# Mutating a nanobody against an HD domain-containing protein

The target is an HD domain-containing protein from an Actinomycetota bacterium.

Target sequence: MSKISHLAKRFVLSLVPAQVQEIERQWVHSVLTPSEFDLWNKMMAQDRRHSVLVGRRFVKYRPSSNSSEIAGALLHDVGKSAARLGTLARVIATLVGSRTNRFRQYHDHEAIGAAMLRSIGSDEITIVMVEGSCVGELKNALNRADDI

Starting nanobody, with both chains numbered sequentially: QVQLVESGGGLVQAGGSLRLSCAASGNIRGFLIMGWYRQTPGSQRELVATIIMGERNSAGNTNYVDSVKGRFTISGDNAKNTVYLQMSSLKPEDTAVYYCNLARIPIADLKEYSYWGQGTQVTVSS

This is the structural model for those sequences.
Amino acid sequence: MSKISHLAKRFVLSLVPAQVQEIERQWVHSVLTPSEFDLWNKMMAQDRRHSVLVGRRFVKYRPSSNSSEIAGALLHDVGKSAARLGTLARVIATLVGSRTNRFRQYHDHEAIGAAMLRSIGSDEITIVMVEGSCVGELKNALNRADDI
Amino acid sequence: QVQLVESGGGLVQAGGSLRLSCAASGNIRGFLIMGWYRQTPGSQRELVATIIMGERNSAGNTNYVDSVKGRFTISGDNAKNTVYLQMSSLKPEDTAVYYCNLARIPIADLKEYSYWGQGTQVTVSS
Repeated sequence: MSKISHLAKRFVLSLVPAQVQEIERQWVHSVLTPSEFDLWNKMMAQDRRHSVLVGRRFVKYRPSSNSSEIAGALLHDVGKSAARLGTLARVIATLVGSRTNRFRQYHDHEAIGAAMLRSIGSDEITIVMVEGSCVGELKNALNRADDI
Repeated sequence: QVQLVESGGGLVQAGGSLRLSCAASGNIRGFLIMGWYRQTPGSQRELVATIIMGERNSAGNTNYVDSVKGRFTISGDNAKNTVYLQMSSLKPEDTAVYYCNLARIPIADLKEYSYWGQGTQVTVSS
């Protein structure tokens, strides 16, 4: 690969803003359902910024992706944000676990996120991406997008 | 691969109207951010109008440069992946090459994910 590409990459990374820009927020709003957007807005600002970076990379690696798939990339960490929200995260984790599996709950943010999305009626492909149970090219694209 | 086919440019008298069209074809899936930019010789390409063409939520977030607000209207046909620019009350200063743009990501400076048409000339005579 070219040495010019390396320099351009470093320059572009230095321009990435610390917060989600309004045009990026509008993009997220257009991709997500209203209920999904409400969840995304409740995430910590750092997690919202990360989700946008992952979503942008996901589109790069899977140019044919539809809105449900992009939503899965944008919301893949929503369960982590719920866990950090305390009371809400504990309520959802209890409902998901049903059997007080505290060790599993601390290490299974994917199940928490999937349950949150099921509760608001998200598309199945979005849920399975967040759950970590998708396979094939979809799984590969998500993993690459998240490998920051 | 994505191709953009622009049409509708030409010569028109001041006060007249033109309608530009841009049809996107190729491997296009999901929502699109489409729009029009224009350029005069010796200047940088400038935004004219954009529209978000979504699948799941209401599309239609539009943005216009101030100099065309109230005179130009951007619209889209999601089924055809086509964007239109209705230009009314044209002025000589609207003379430029108009370029169609398609992106899947909101940041236009990400050249890897942005496609451009070849441009169509709009000339407004007094």

Every structure and every ranking described here was computed, and none of it has been measured.

## Tyrosine 113 to asparagine

This CDR3 mutant ranked lower than the starting design, which remained the best design so far. Tyr113 of the binder had packed against target Lys60. With Asn113 the model no longer placed the side chain with confidence. Asparagine is smaller and has no aromatic ring, so it probably offered the long lysine side chain too little surface.

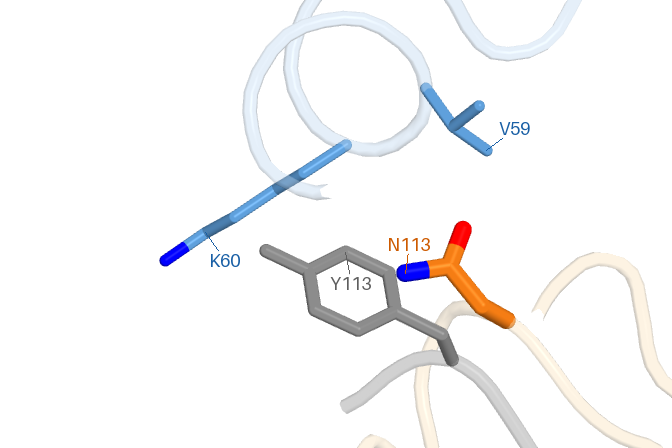
Close-up of tyrosine 113 to asparagine, old side chain gray, new one orange, with target residues Val59 and Lys60 in blue. Dashes in these pictures mark polar contacts in a single prediction; some don't hold up in repeat predictions, and the text doesn't count them.

## Glutamate 55 to valine

Swapping this CDR2 residue was predicted to weaken binding, so Glu55 stayed. It had only grazed target Asn66 and Ser67, and Val55 had no reliable placement at all. A greasy side chain has little to offer two polar neighbors, which may have contributed, but so light a contact explains the result only in part.

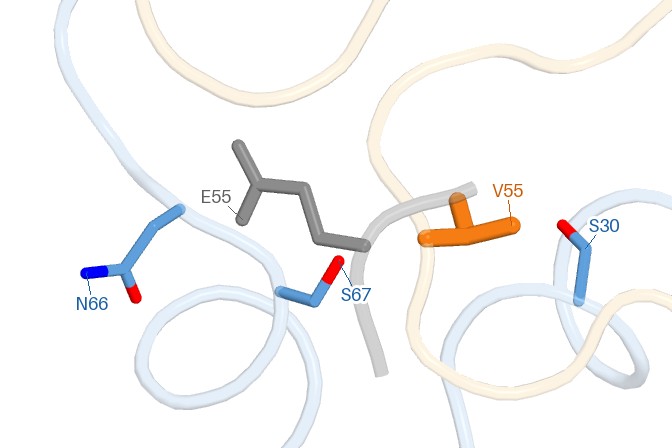
Close-up of glutamate 55 to valine, with target residues Ser30, Asn66 and Ser67.

## Arginine 56 to serine

The serine mutant was expected to be a weaker binder than the best design so far, and it was set aside. Arg56, in CDR2, had been busy: its side chain hydrogen-bonded to the backbone of target Val31 and Ser67, packed on Ser67, and formed salt bridges with target Glu36 and Asp123. None of this could be modelled confidently with Ser56. The likely reason is that serine is short and uncharged, so it cannot replace the salt bridges.

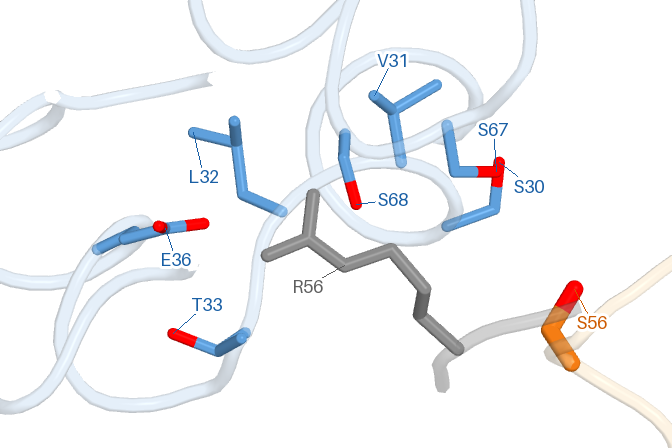
Close-up of arginine 56 to serine, the mutant laid onto the earlier design's pose, with target residues Ser30, Val31, Leu32, Thr33, Glu36, Ser67 and Ser68.

## Glutamate 112 to tryptophan

This mutant also ranked lower, and Glu112 was kept. The CDR3 glutamate had made only slight contact with target Lys60, and Trp112 could not be placed dependably. The mutation removed a negative charge near a positively charged lysine, which may have hurt, though the original contact was too weak to make a firm case.

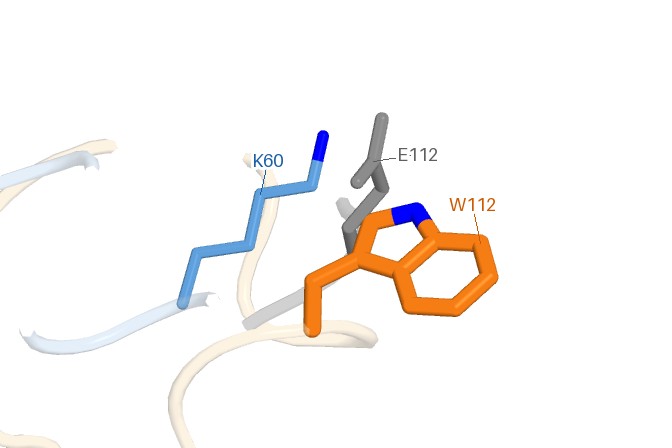
Close-up of glutamate 112 to tryptophan, with target residue Lys60.

## Aspartate 109 to threonine

Here the mutant ranked higher and became the best design so far, carrying Thr109 forward. Neither the old nor the new CDR3 side chain held a steady contact with the target. The changes lay elsewhere: binder Phe31 now packed on target Ser30, and Tyr113 hydrogen-bonded to the backbone of target Arg56. In exchange, binder Arg29 let go of target Ser64, and Pro106 let go of target Ile23 and Glu24. With gains and losses so mixed, the contacts don't account for the improvement.

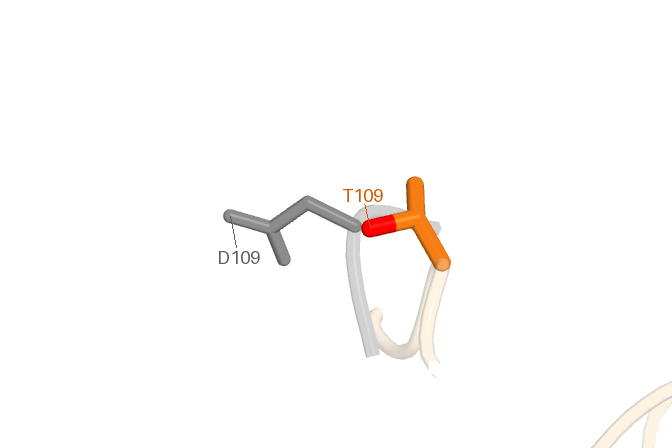
Close-up of aspartate 109 to threonine, where no target residue is close enough to be drawn.

## Glycine 30 to arginine with phenylalanine 31 to isoleucine

Together, these two CDR1 mutations were predicted to weaken binding severely, and neither was kept. Gly30 had brushed past target Ser64, Ser65 and Asn66. Phe31 had packed on target Ser30, Val31 and Ile70 and shared a backbone-to-backbone hydrogen bond with Ser65. The model was unsure of both replacements. Isoleucine lacks the broad aromatic face of phenylalanine, a plausible part of the loss, but the pair was never separated.

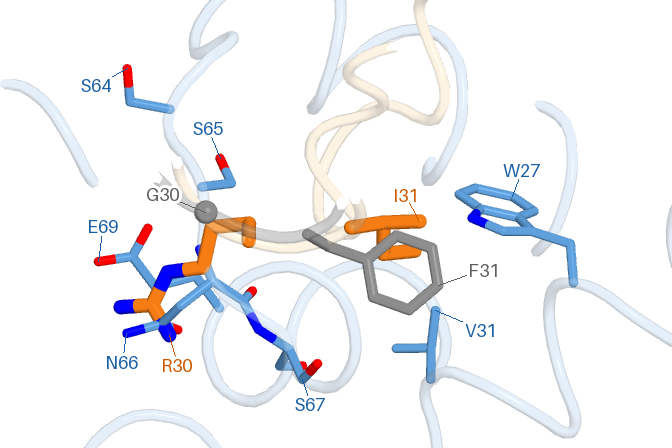
Close-up of phenylalanine 31 to isoleucine and glycine 30 to arginine, the mutant laid onto the earlier design's pose, with target residues Trp27, Val31, Ser64, Ser65, Asn66, Ser67 and Glu69.

## Glutamate 55 to aspartate

Though this mutation kept the charge and merely shortened the side chain, the mutant ranked far lower, and Glu55 remained. In the best design so far Glu55 had no lasting contact with the target, and Asp55 had no trustworthy position. Nothing in the contacts explains so large a drop.

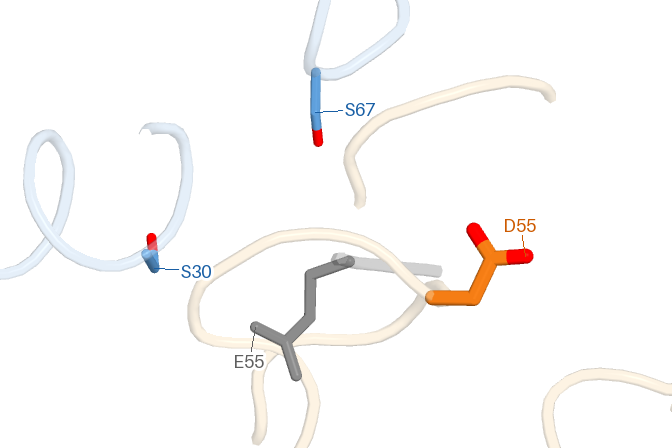
Close-up of glutamate 55 to aspartate, the mutant laid onto the earlier design's pose, with target residues Ser30 and Ser67.

## Alanine 103 to lysine

This CDR3 mutation was predicted to strengthen binding, and Lys103 was carried forward in the new best design so far. Neither alanine nor lysine held a steady contact, yet the whole pose shifted. Binder Phe31 moved onto target Ile23 and Gln26, giving up Val31, Ile70 and its backbone hydrogen bond with Ser65, while binder Ile52 also came to pack on Gln26. How a lysine that touches nothing favors this arrangement is not clear from the contacts.

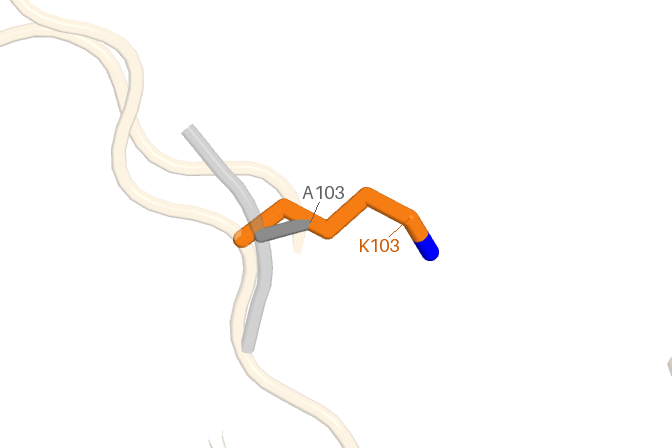
Close-up of alanine 103 to lysine, the old binder laid onto the new pose, where no target residue is close enough to be drawn.

## Arginine 56 to leucine with leucine 110 to lysine

The double mutant was expected to be a much weaker binder, and both original residues stayed. Binder Arg56 still made its salt bridges with target Glu36 and Asp123, hydrogen-bonded to the backbone of Val31 and Ser67, and packed on Thr33 and Ser67. Leu110, in CDR3, packed on target Ile23, Glu24 and Arg56. Neither new side chain was modelled with confidence. Leucine has no charge with which to keep the salt bridges, which probably mattered, but the share owed to Lys110 is unknown.

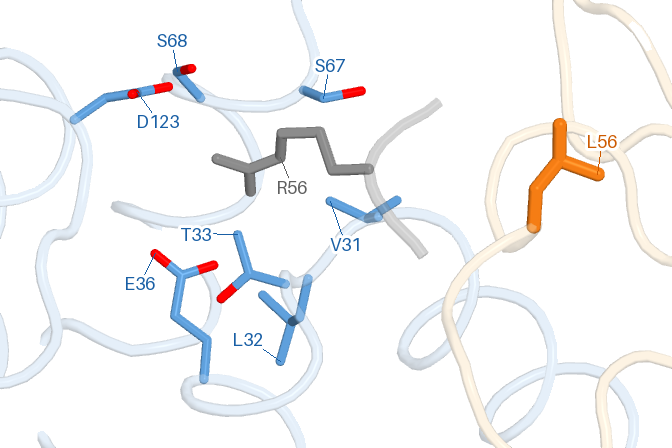
Close-up of arginine 56 to leucine, the mutant laid onto the earlier design's pose, with target residues Val31, Leu32, Thr33, Glu36, Ser67, Ser68 and Asp123.

## Isoleucine 107 to phenylalanine

A far lower rank followed this CDR3 mutation, so Ile107 was retained. Ile107 had packed on target Trp27 and Arg56, and its backbone had hydrogen-bonded to Arg56. The model could not settle on a position for Phe107. Both side chains are hydrophobic, so size is the likelier problem: phenylalanine may be too bulky for the space isoleucine filled.

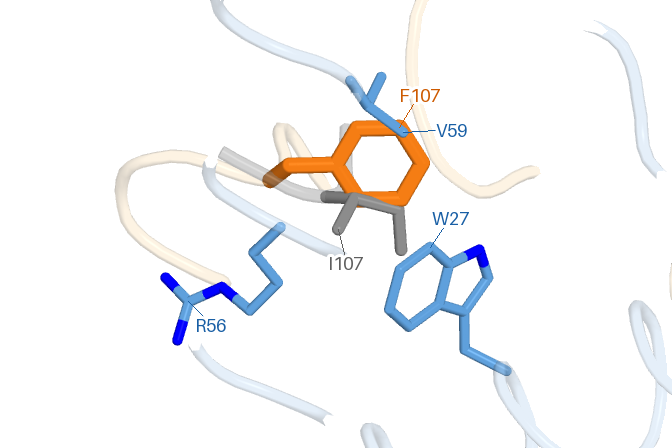
Close-up of isoleucine 107 to phenylalanine, with target residues Trp27, Arg56 and Val59.

## Threonine 109 to serine

This mutant ranked about level with the best design so far, which was left unchanged. Threonine and serine each made only glancing contact with target Arg56. A hydrogen bond from binder Asn57 to the backbone of target His29 disappeared, without visible cost to the ranking. The two side chains are alike, both small and bearing a hydroxyl, which fits the near tie.

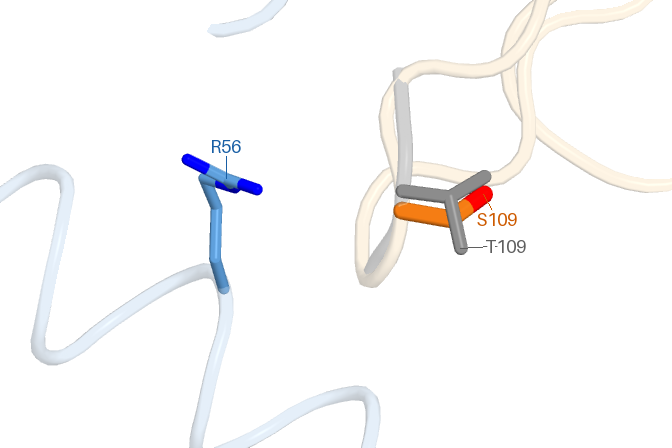
Close-up of threonine 109 to serine, with target residue Arg56.

## Glutamate 55 to serine

With serine at this CDR2 position the mutant ranked higher, and Ser55 joined the best design so far. Glu55 had by now been hydrogen-bonding to target Ser67; Ser55 packed on target Ser30 instead. Next door, binder Arg56 gained a backbone-to-backbone hydrogen bond with Ser30, while Asn57 lost its hydrogen bond to the backbone of His29. A small, uncharged, polar side chain may simply suit the loop's close approach to Ser30.

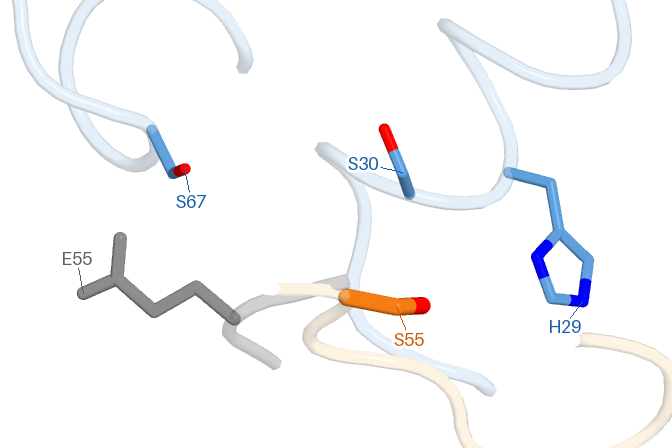
Close-up of glutamate 55 to serine, with target residues His29, Ser30 and Ser67.

## Arginine 56 to histidine with isoleucine 105 to lysine

This pair was predicted to weaken binding by a wide margin, and neither mutation was adopted. Besides its salt bridges with target Glu36 and Asp123, binder Arg56 was bonded through its backbone to Ser30 and through its side chain to the backbone of Val31 and to Ser68, and it packed on Ser67. Ile105, in CDR3, packed on target Ile23. Both replacements lacked a dependable pose. Histidine is shorter than arginine and often uncharged, so it was probably a poor stand-in, though Lys105 may have done some of the damage.

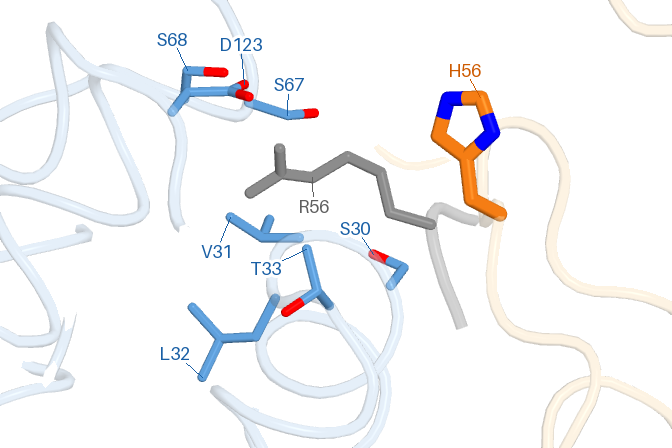
Close-up of arginine 56 to histidine, the mutant laid onto the earlier design's pose, with target residues Ser30, Val31, Leu32, Thr33, Ser67, Ser68 and Asp123.

## Asparagine 57 to aspartate

The ranking hardly moved, and Asn57 was kept. Before and after, this CDR2 side chain hydrogen-bonded to target His29 and packed on His29 and Pro34. Asparagine and aspartate are nearly the same size and both polar, which probably explains why one could replace the other.

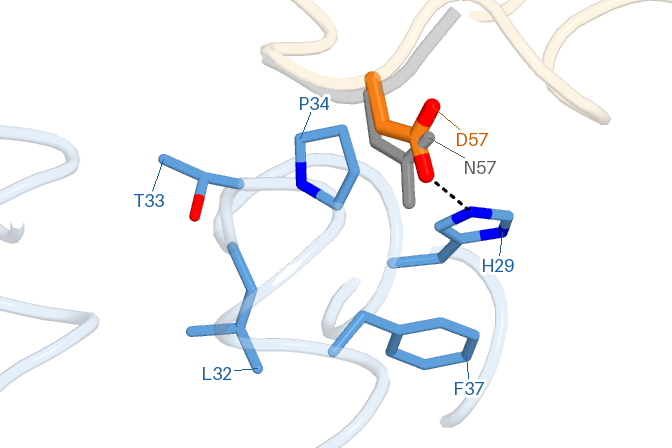
Close-up of asparagine 57 to aspartate, with target residues His29, Leu32, Thr33, Pro34 and Phe37.

## Serine 55 to proline

The proline mutant was expected to be a weaker binder, and Ser55 stayed in place. Where Ser55 had packed on target Ser30, Pro55 made only faint contact with Ser30 and Ser67. The neighbors suffered too: binder Arg56 lost its backbone hydrogen bond with Ser30, Asn57 its packing on Pro34, and Ala59 its backbone hydrogen bond to His29. Proline's rigid ring probably kept the loop from adopting its earlier shape.

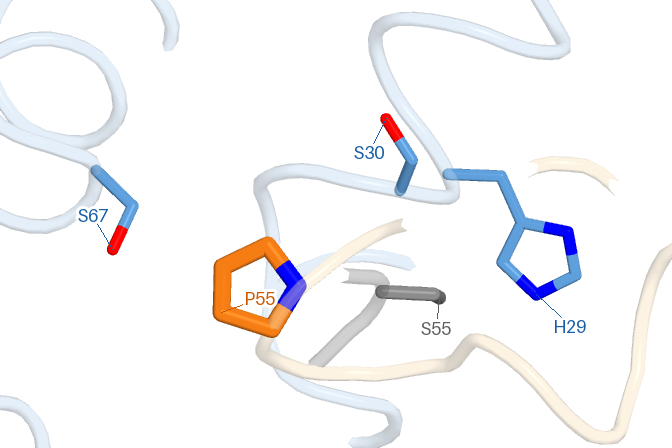
Close-up of serine 55 to proline, with target residues His29, Ser30 and Ser67.

## Serine 55 to glutamine with isoleucine 107 to threonine

This double mutant ranked far lower, leaving the best design so far as it was. Gln55 kept the packing on target Ser30 and even added a hydrogen bond to the backbone of His29. Thr107 held on to Trp27 and to the backbone hydrogen bond with target Arg56, but no longer packed on Arg56. Binder Ala59 also lost its backbone hydrogen bond to His29. Threonine is less hydrophobic than isoleucine, a possible cause, but the two mutations were not tested apart.

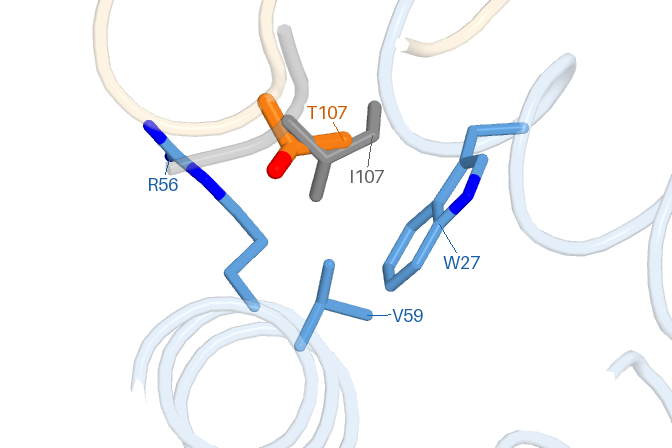
Close-up of isoleucine 107 to threonine, with target residues Trp27, Arg56 and Val59.

## Asparagine 57 to isoleucine

Isoleucine here was predicted to weaken binding, and Asn57 was retained. Ile57 packed more widely, on target His29, Thr33, Pro34 and Phe37, but could not form the hydrogen bond to His29. Binder Ser55 also lost its packing on target Ser30, and Arg56 its backbone hydrogen bond there. The extra hydrophobic contact apparently did not make up for the lost polar ones.

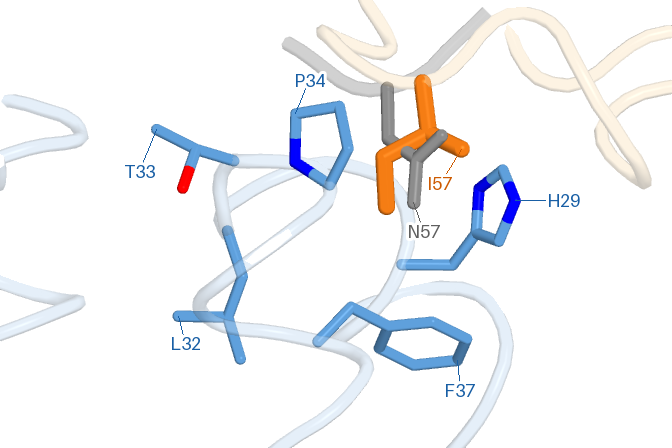
Close-up of asparagine 57 to isoleucine, with target residues His29, Leu32, Thr33, Pro34 and Phe37.

## Isoleucine 28 to leucine with proline 106 to asparagine

This pair, one mutation in CDR1 and one in CDR3, ranked higher, and both were carried forward. None of the four side chains, old or new, held a steady contact with the target. The listed changes were losses: binder Ile107 no longer packed on target Arg56, nor Leu110 on Ile23. The contacts therefore leave the gain unexplained, and it cannot be assigned to either mutation.

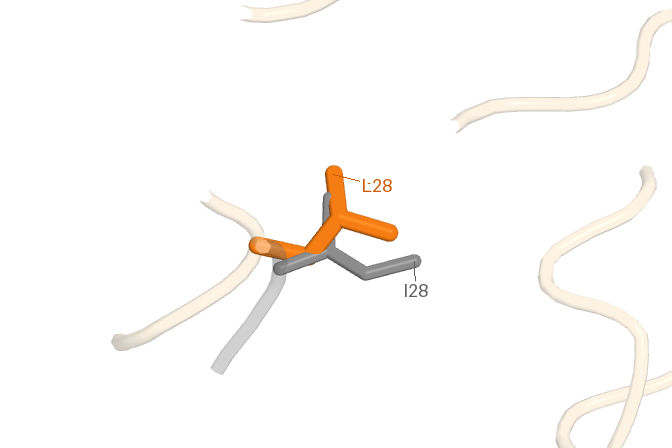
Close-up of isoleucine 28 to leucine, where no target residue is close enough to be drawn.

## The final design

That last mutant was the best overall. It carries Leu28, Ser55, Lys103, Asn106 and Thr109, ranked far higher than the starting design, and has a confidently modelled interface.

Final nanobody sequence: QVQLVESGGGLVQAGGSLRLSCAASGNLRGFLIMGWYRQTPGSQRELVATIIMGSRNSAGNTNYVDSVKGRFTISGDNAKNTVYLQMSSLKPEDTAVYYCNLKRINIATLKEYSYWGQGTQVTVSS

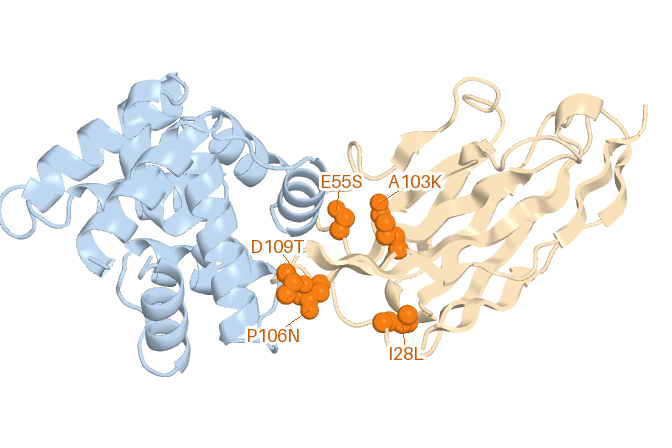
The whole final complex, target pale blue and binder pale orange, with the side chains that differ from the start shown as orange spheres.

## What this target wants from a binder

The predictions favor a CDR2 built around Arg56. Its long, positively charged side chain reaches target Glu36 and Asp123, and serine alone ranked lower there; leucine and histidine also did, each alongside a second mutation. Beside it, position 55 favors serine. Valine, aspartate and proline all ranked lower than the residue they replaced, and glutamine did so in a pair. Position 57 wants a polar side chain that can hydrogen-bond to target His29: asparagine and aspartate were nearly equal, and isoleucine was worse.

In CDR3, Ile107 sits against target Trp27 and Val59. Phenylalanine was much worse there, and threonine was part of a pair that fell just as badly. Hydrophobic residues at 105 and 110 also meet the target, and lysine at either is best avoided, with the caution that each was tested only beside a change to Arg56. Tyr113 and Glu112 were better left alone in the starting design. In CDR1, Phe31 packs on target Ile23, Gln26 and Trp27; isoleucine looked poor, but only in company with Arg30.

Finally, side chains away from the contacts still deserve attention. Thr109 and Lys103 each improved the ranking without a steady contact of their own, as did Leu28 and Asn106 together, for reasons the modelled interface does not reveal.